# Substitutions in a minibinder designed against YchF

The target was the bacterial ribosome-binding ATPase YchF, possibly a single domain of it.

Target sequence: MFLKEFLLEKSSLDLLILHSFYLLDLATFFTVGKKEVRSWTFRKNTPAIECSGIIHSDFKKKFIRVEIISFDDFVQAGSEKVVKENGKMRLEGKDYLIKDGEICHFRIGN

Starting minibinder: DDYRIVSARRALLGDAQREYMLLHADARDPNGRIVPRYNAAAIRDDGRPINITAETPLDRLDEGKEEFLAAVRAQ

In silico complex, binder last:
Amino acid sequence: MFLKEFLLEKSSLDLLILHSFYLLDLATFFTVGKKEVRSWTFRKNTPAIECSGIIHSDFKKKFIRVEIISFDDFVQAGSEKVVKENGKMRLEGKDYLIKDGEICHFRIGN
Amino acid sequence: DDYRIVSARRALLGDAQREYMLLHADARDPNGRIVPRYNAAAIRDDGRPINITAETPLDRLDEGKEEFLAAVRAQ
Repeated sequence: MFLKEFLLEKSSLDLLILHSFYLLDLATFFTVGKKEVRSWTFRKNTPAIECSGIIHSDFKKKFIRVEIISFDDFVQAGSEKVVKENGKMRLEGKDYLIKDGEICHFRIGN
Repeated sequence: DDYRIVSARRALLGDAQREYMLLHADARDPNGRIVPRYNAAAIRDDGRPINITAETPLDRLDEGKEEFLAAVRAQ
């Protein structure tokens, strides 16, 4: 929507600036589970419940909580054990805005 | 739980020197044997995501990690 409106009236330089701004608005979160380790692309400032819907549409409907480790907190700690000992493993609700690099375990209902 | 995050790091890789977030986790199969899993994540200059996943056969643990890194560098 935003790009369409600008494309009707803007020069090539303006389109390049707009495209660059769009790319800066993207981020990545991770899921880790028994079956896979995977990354997911999302727009910054997206609530956890909406991010769960990127994984599977049913997750949004059945969202309970999300367990989170920041990517850089894990890099600094070196292990999940140390992340926990430092109080850096968090439990967040549906309205929490997922940050770039966060390692997420979504708790989903039945 | 059936998995454990083993390591995370940021690295510049490949001819493009693109920054990746690299994640390694170990899962356990039903017999309790370790199955290493790797993921690399980045976003290209045009906004398309890069998501590379790999798991290592148990008899090739050292080679599996190097094959994963080679695939990341080729992006």

All structures and outcomes described here were computed, and none was measured in an experiment.

1. The starting design was the first template, the best design so far against which a mutant was compared. The substitutions were R to F at position 37 and A to W at position 41, both in the binder's third strand. R37 had hydrogen-bonded to the backbone of target K34 and K35, and A41 had rested on target F30. The mutant scored far below the template and had no reliable placement. Lost hydrogen bonds or crowding by tryptophan could each have been responsible.

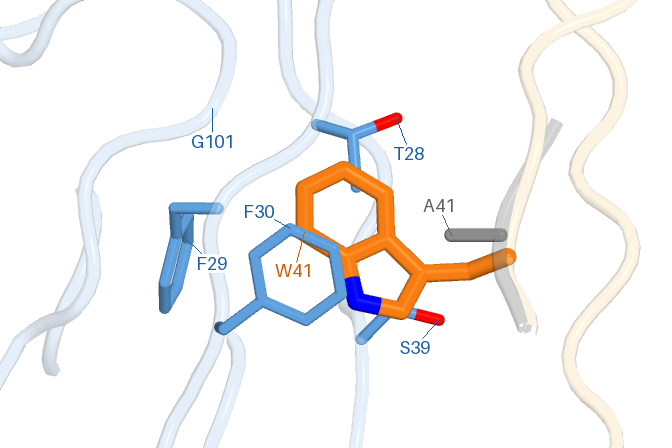
A to W at position 41, overlaid on the template's pose near target T28, F30 and S39, with the old side chain gray, the new one orange and target residues blue. Throughout, dashed lines are the polar contacts of just the one model drawn; only those that persist from model to model count as bonds in the text.

2. This mutant combined D to E at position 2, N to W at position 39 and G to F at position 47. D2 had formed a salt bridge with target K34, N39 had hydrogen-bonded to target V37 and S39, and G47 had grazed target L23 and L26. Predicted binding was weaker. F47 reached target L23 and L24, but the binder shifted, E2 lost the salt bridge and W39 lost the bond to S39. The added packing apparently did not repay these polar losses.

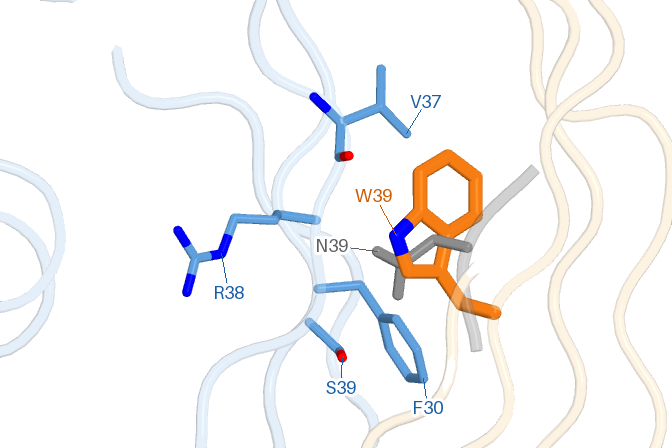
N to W at position 39, with target V37, R38 and S39.

3. Next came A to V at position 25, in the second strand, and L to D at position 58, in a loop. A25 had only brushed target V32 and V37, and L58 had no lasting contact. The modelled interface improved, and the mutant became the template. V25 packed against target V37, while D58 stayed clear of the target. Better filling of a hydrophobic gap was a likely cause, although neither substitution was tested alone.

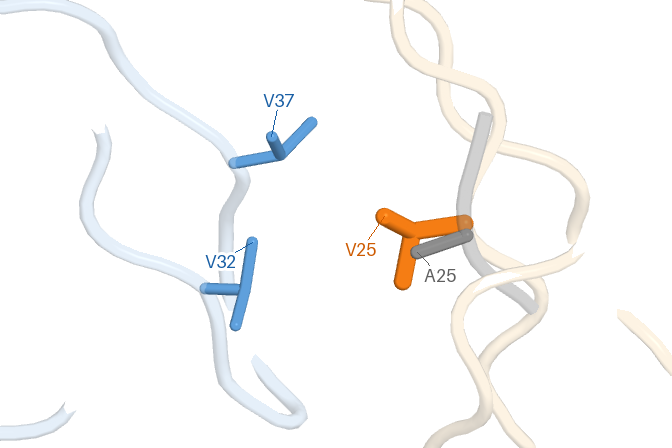
A to V at position 25, with target V32 and V37.

4. The substitutions were I to T at position 5, D to S at position 45 and T to V at position 53. I5, in the first strand, had packed against target F74, E80 and I103, while D45 and T53 lay at the fringe. The calculation strongly disfavored the mutant. T5 kept its backbone hydrogen bond to target E80 but packed only on F74. A smaller, polar side chain probably suited this largely hydrophobic site poorly, though the other substitutions may have contributed.

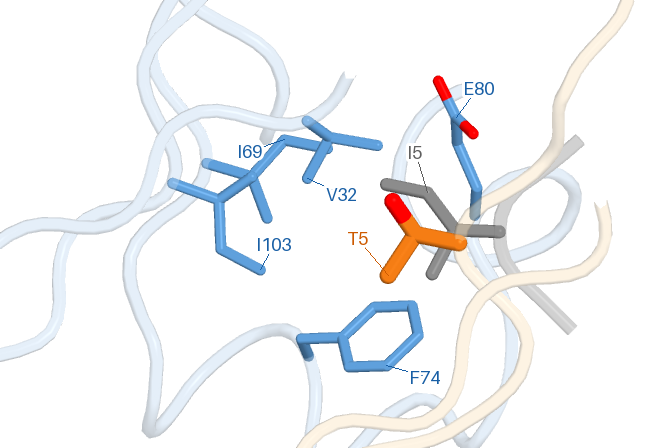
I to T at position 5, with target F74, E80 and I103.

5. R to I at position 37 was paired with I to V at position 43. R37 had engaged the target's K34–K35 loop, and I43 had covered target L26, A27 and T41. The modelled interface deteriorated. I37 packed on target V37 but could not replace arginine's hydrogen bond, and the shorter V43 scarcely reached the target. Either loss might explain the decline.

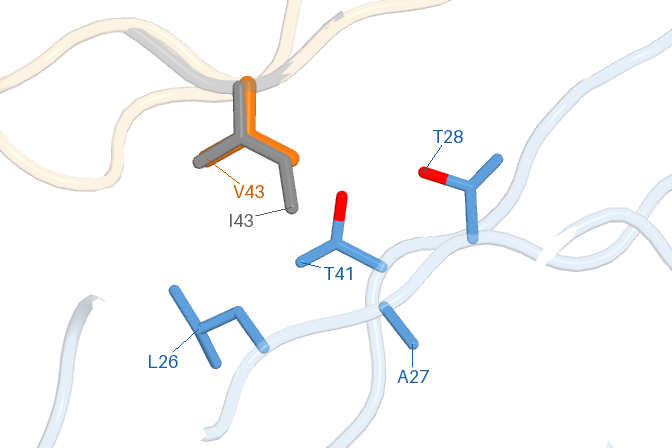
I to V at position 43, with target L26, A27 and T41.

6. This mutant carried V to E at position 6, M to L at position 21 and L to I at position 23. V6 had skimmed target F74 and G78, whereas M21 and L23, in the second strand, had both packed on target F30 and F71. It scored far below the template, with no dependable binding pose. Altered branching against these aromatic rings was a possible cause, but this mutant could not separate the substitutions.

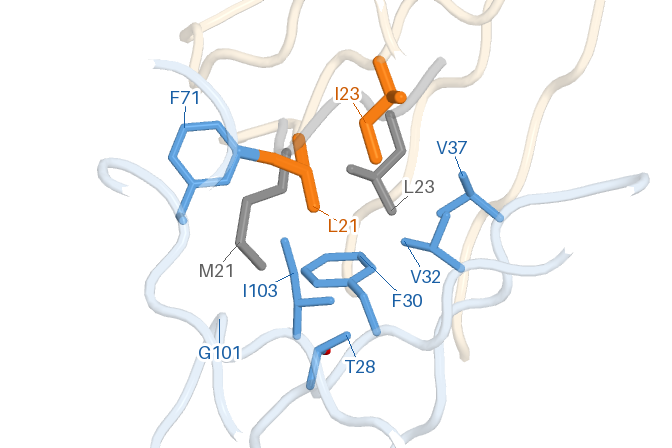
M to L at position 21 and L to I at position 23, with target F30, V37, F71 and I103.

7. A to M at position 27 accompanied A to G at position 40. The alanines had lightly touched target K34 and S39, respectively. Predicted binding weakened. M27 packed on target E36 and V37, but G40 made no steady contact and binder R37 lost its hold on target K34 and K35. Methionine may have displaced the arginine, or glycine may have loosened the third strand.

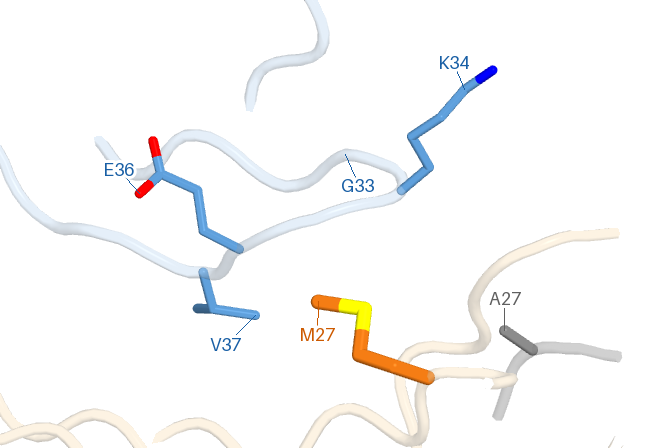
A to M at position 27, with target K34, E36 and V37.

8. A single substitution, M to R at position 21, replaced a side chain that had packed on target T28, F30, F71 and G101. The calculation favored this mutant, making it the new template. R21 still lay against F30 and F71 and added a salt bridge to target D100. Arginine probably suited the site because its long hydrocarbon stem could cover the rings while its charged tip reached the acid.

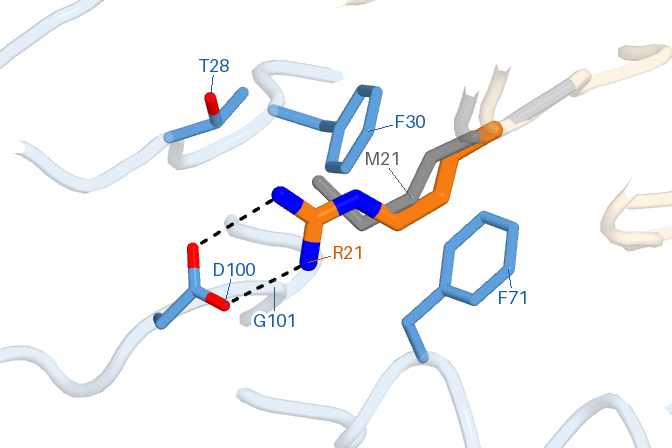
M to R at position 21, with target F30, F71 and D100.

9. The next pair was D to M at position 46 and N to P at position 51. The backbone of D46 had hydrogen-bonded to target H19, and N51, in the fourth strand, to both the backbone and side chain of target S39. The mutant scored far lower and could not be placed with confidence. Proline lacks a polar side chain and distorts strands, making it a plausible but unproven cause.

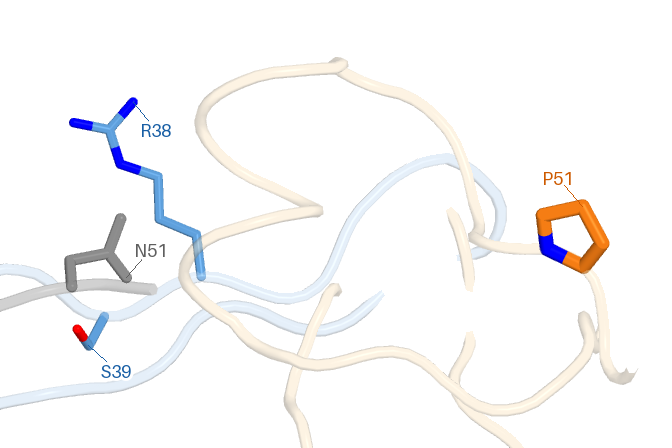
N to P at position 51, overlaid on the template's pose beside target R38 and S39.

10. A to Y at position 27 was tested alone, replacing the alanine that just reached target K34. The mutant scored about level with the template, which was retained. Y27 packed along the target's G33–E36 turn and hydrogen-bonded to its backbone, while binder R37 switched its bond from target K34 to K35. The position evidently had room for a large residue, but the extra contacts brought no net gain.

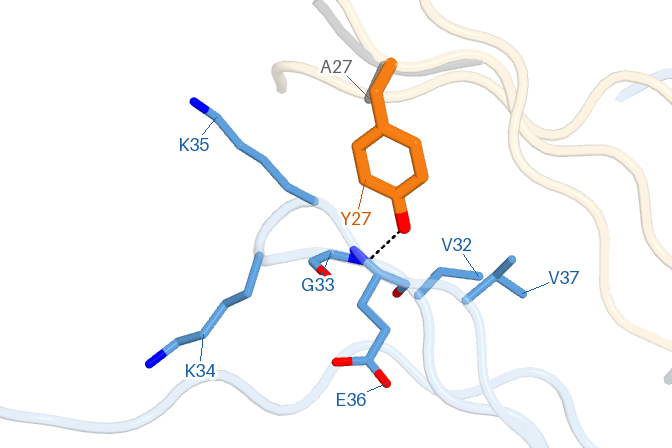
A to Y at position 27, with target G33, K35 and E36.

11. L to I at position 23 was now made by itself. L23 had packed on target F30, V37, F71 and I103. Predicted binding was essentially unchanged, and the template stayed. I23 touched the same residues, suggesting that this hydrophobic patch accepted either isomer and that the other substitutions mattered more in mutant 6.

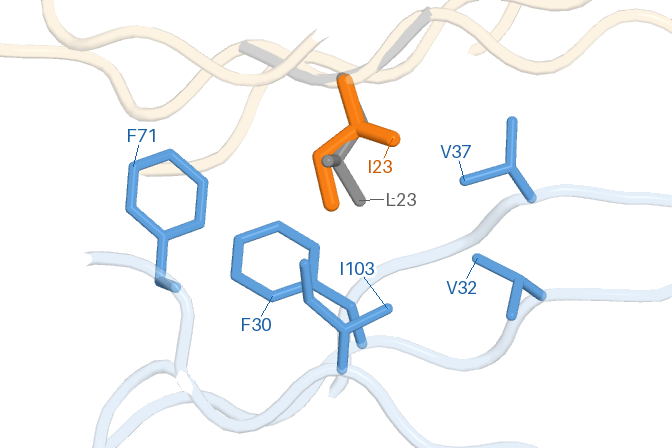
L to I at position 23, with target F30, V37, F71 and I103.

12. This mutant combined Y to L at position 38, D to Y at position 45 and P to S at position 57. Y38 had grazed target V37, D45 had grazed target L23, and P57 had no steady contact. It scored above the template and replaced it. The new residues touched the target no more than the old ones had, so the contacts did not explain the gain.

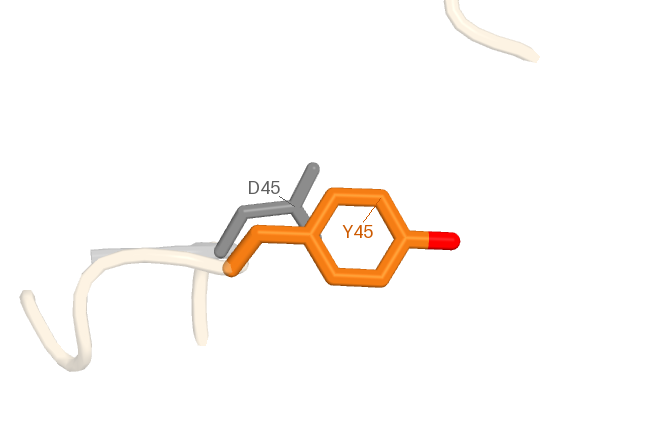
D to Y at position 45, with no target residue near enough to be drawn.

13. A to G at position 8 and R to K at position 9 altered the first strand. A8 had nestled against target F71 and F74, while R9 had brushed target F71 and V75. The mutant was heavily disfavored by the calculation, and its position on the target was uncertain. Glycine removes a methyl group and adds backbone flexibility, which made it the likelier cause, although lysine could not be excluded.

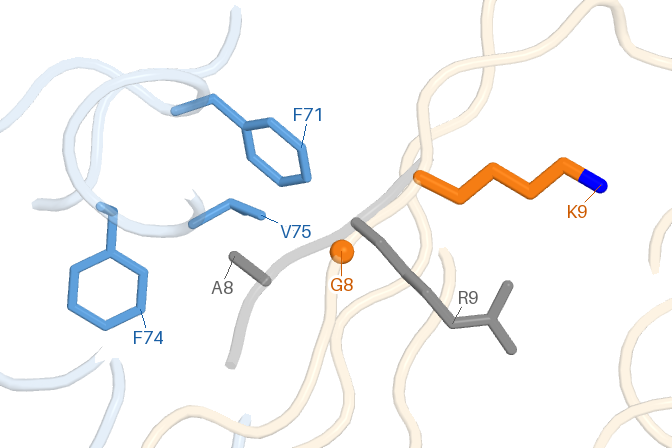
A to G at position 8 and R to K at position 9, with target F71, F74 and V75.

14. The substitutions were D to S at position 2, L to Y at position 22 and Y to F at position 45. D2 had rested against target K34, while L22 and Y45 had only skimmed target F71 and L23, respectively. The mutant scored far below the template and yielded no trustworthy pose. These modest contacts did not account for so large a decline.

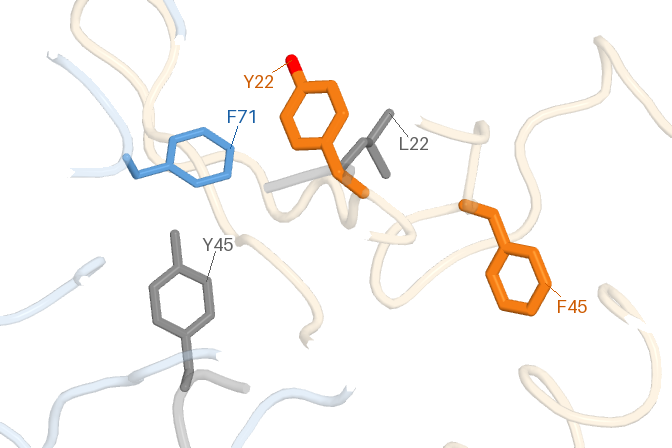
L to Y at position 22 and Y to F at position 45, overlaid on the template's pose with target F71.

15. R to L at position 21 replaced the arginine that lay on target F30 and F71 and paired with target D100. Predicted binding was much weaker, with no reliable pose. Loss of charge was probably not the whole reason, since uncharged methionine had supported an interface here. Together with mutant 6, this suggested that the site needed a long, flexible side chain rather than a shorter, branched one.

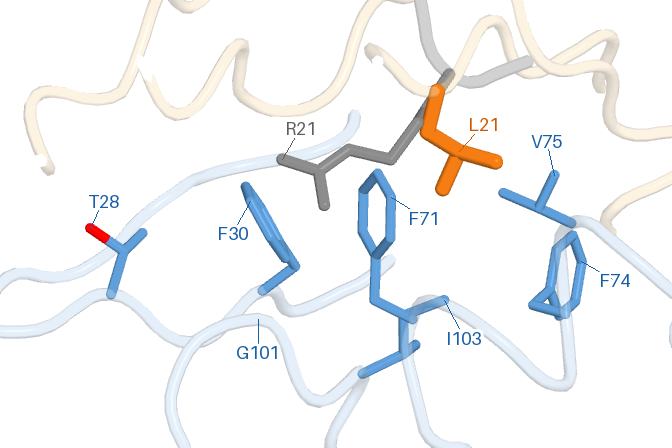
R to L at position 21, with target F30, F71 and G101.

16. N to D at position 51 changed the residue that hydrogen-bonded to target S39. The modelled interface was about as good as before, and the template was kept. D51 preserved those bonds and added a salt bridge to target R38. The cost of drawing charged groups out of water may have offset that attraction.

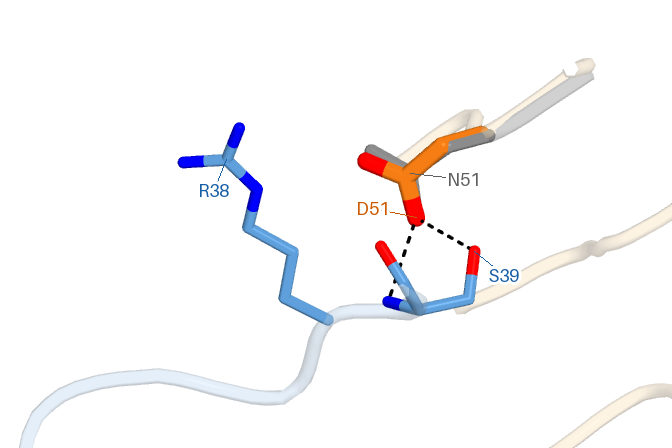
N to D at position 51, with target R38 and S39.

17. I to F at position 5 enlarged a side chain that had packed on target V32, F74 and E80. The mutant scored below the template. F5 kept those contacts and also reached target I69 and I103, but binder L23 moved from target F71 to F74. The ring may have disturbed neighboring packing, and with mutant 4 this pointed to a preference for a medium-sized hydrophobic residue.

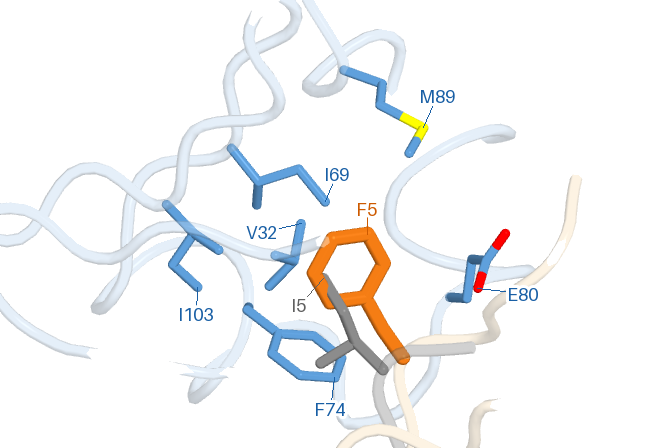
I to F at position 5, with target V32, I69, F74, E80 and I103.

18. This mutant carried Y to E at position 3, R to A at position 37 and N to F at position 39. Y3 had packed on target V32, G33 and H105, R37 had held the target's K34–K35 loop, and N39 had lain against target V37 and R38. The calculation strongly disfavored it and found no convincing pose. Disturbing several contacts around the same target hairpin was probably too much, though no single substitution could be blamed.

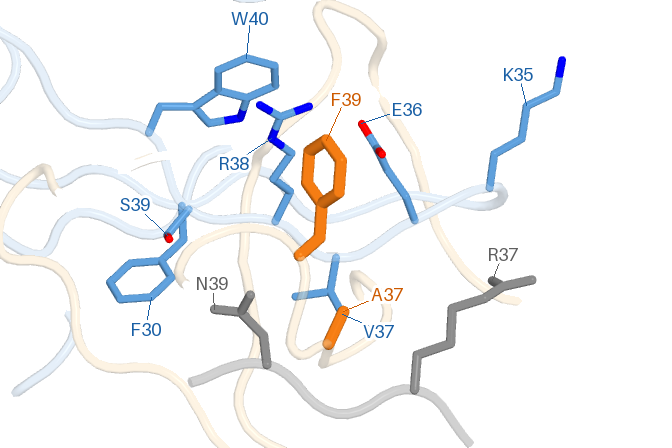
N to F at position 39 and R to A at position 37, overlaid on the template's pose near target K35, V37 and R38.

The best design overall was mutant 12, which carried R21, V25, L38, Y45, S57 and D58. It scored far above the starting design, and its interface was predicted with confidence.

Final minibinder: DDYRIVSARRALLGDAQREYRLLHVDARDPNGRIVPRLNAAAIRYDGRPINITAETSDDRLDEGKEEFLAAVRAQ

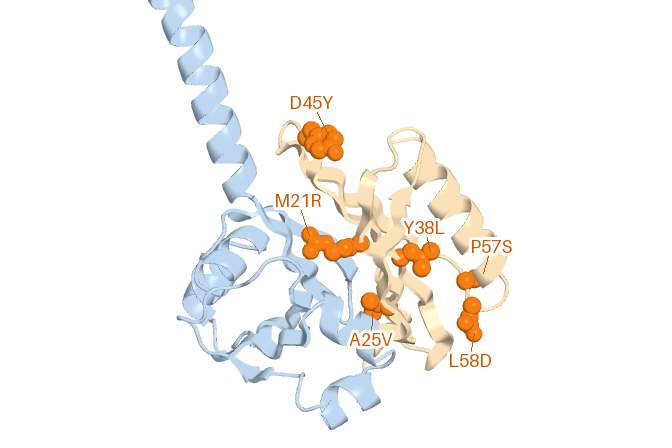
The final complex, with the target pale blue, the binder pale orange and the side chains that differ from the start shown as orange spheres.

The predictions favored a binder that covered the hydrophobic surface formed by target F30, V32, V37, F71 and F74 with closely fitting side chains. On the binder, these were isoleucine at position 5, leucine or isoleucine at 23, valine at 25 and alanine at 8 and 41, flanked by Y3 and by I43 on target L26 and A27. The clearest preference was for arginine at position 21, long enough to cross the aromatic rings and reach target D100. Polar contacts completed the modelled interface: binder R10 with target D72, binder R37 with the backbone of the K34–K35 loop, and asparagine or aspartate at binder position 51 with target S39.

The predictions argued against leucine at position 21 and phenylalanine at position 5. Less certainly, because these came in combinations, they disfavored threonine at position 5, glycine or proline in the contacting strands, loss of R37, and aromatic residues at positions 39 and 41. Added contacts alone did not ensure stronger predicted binding.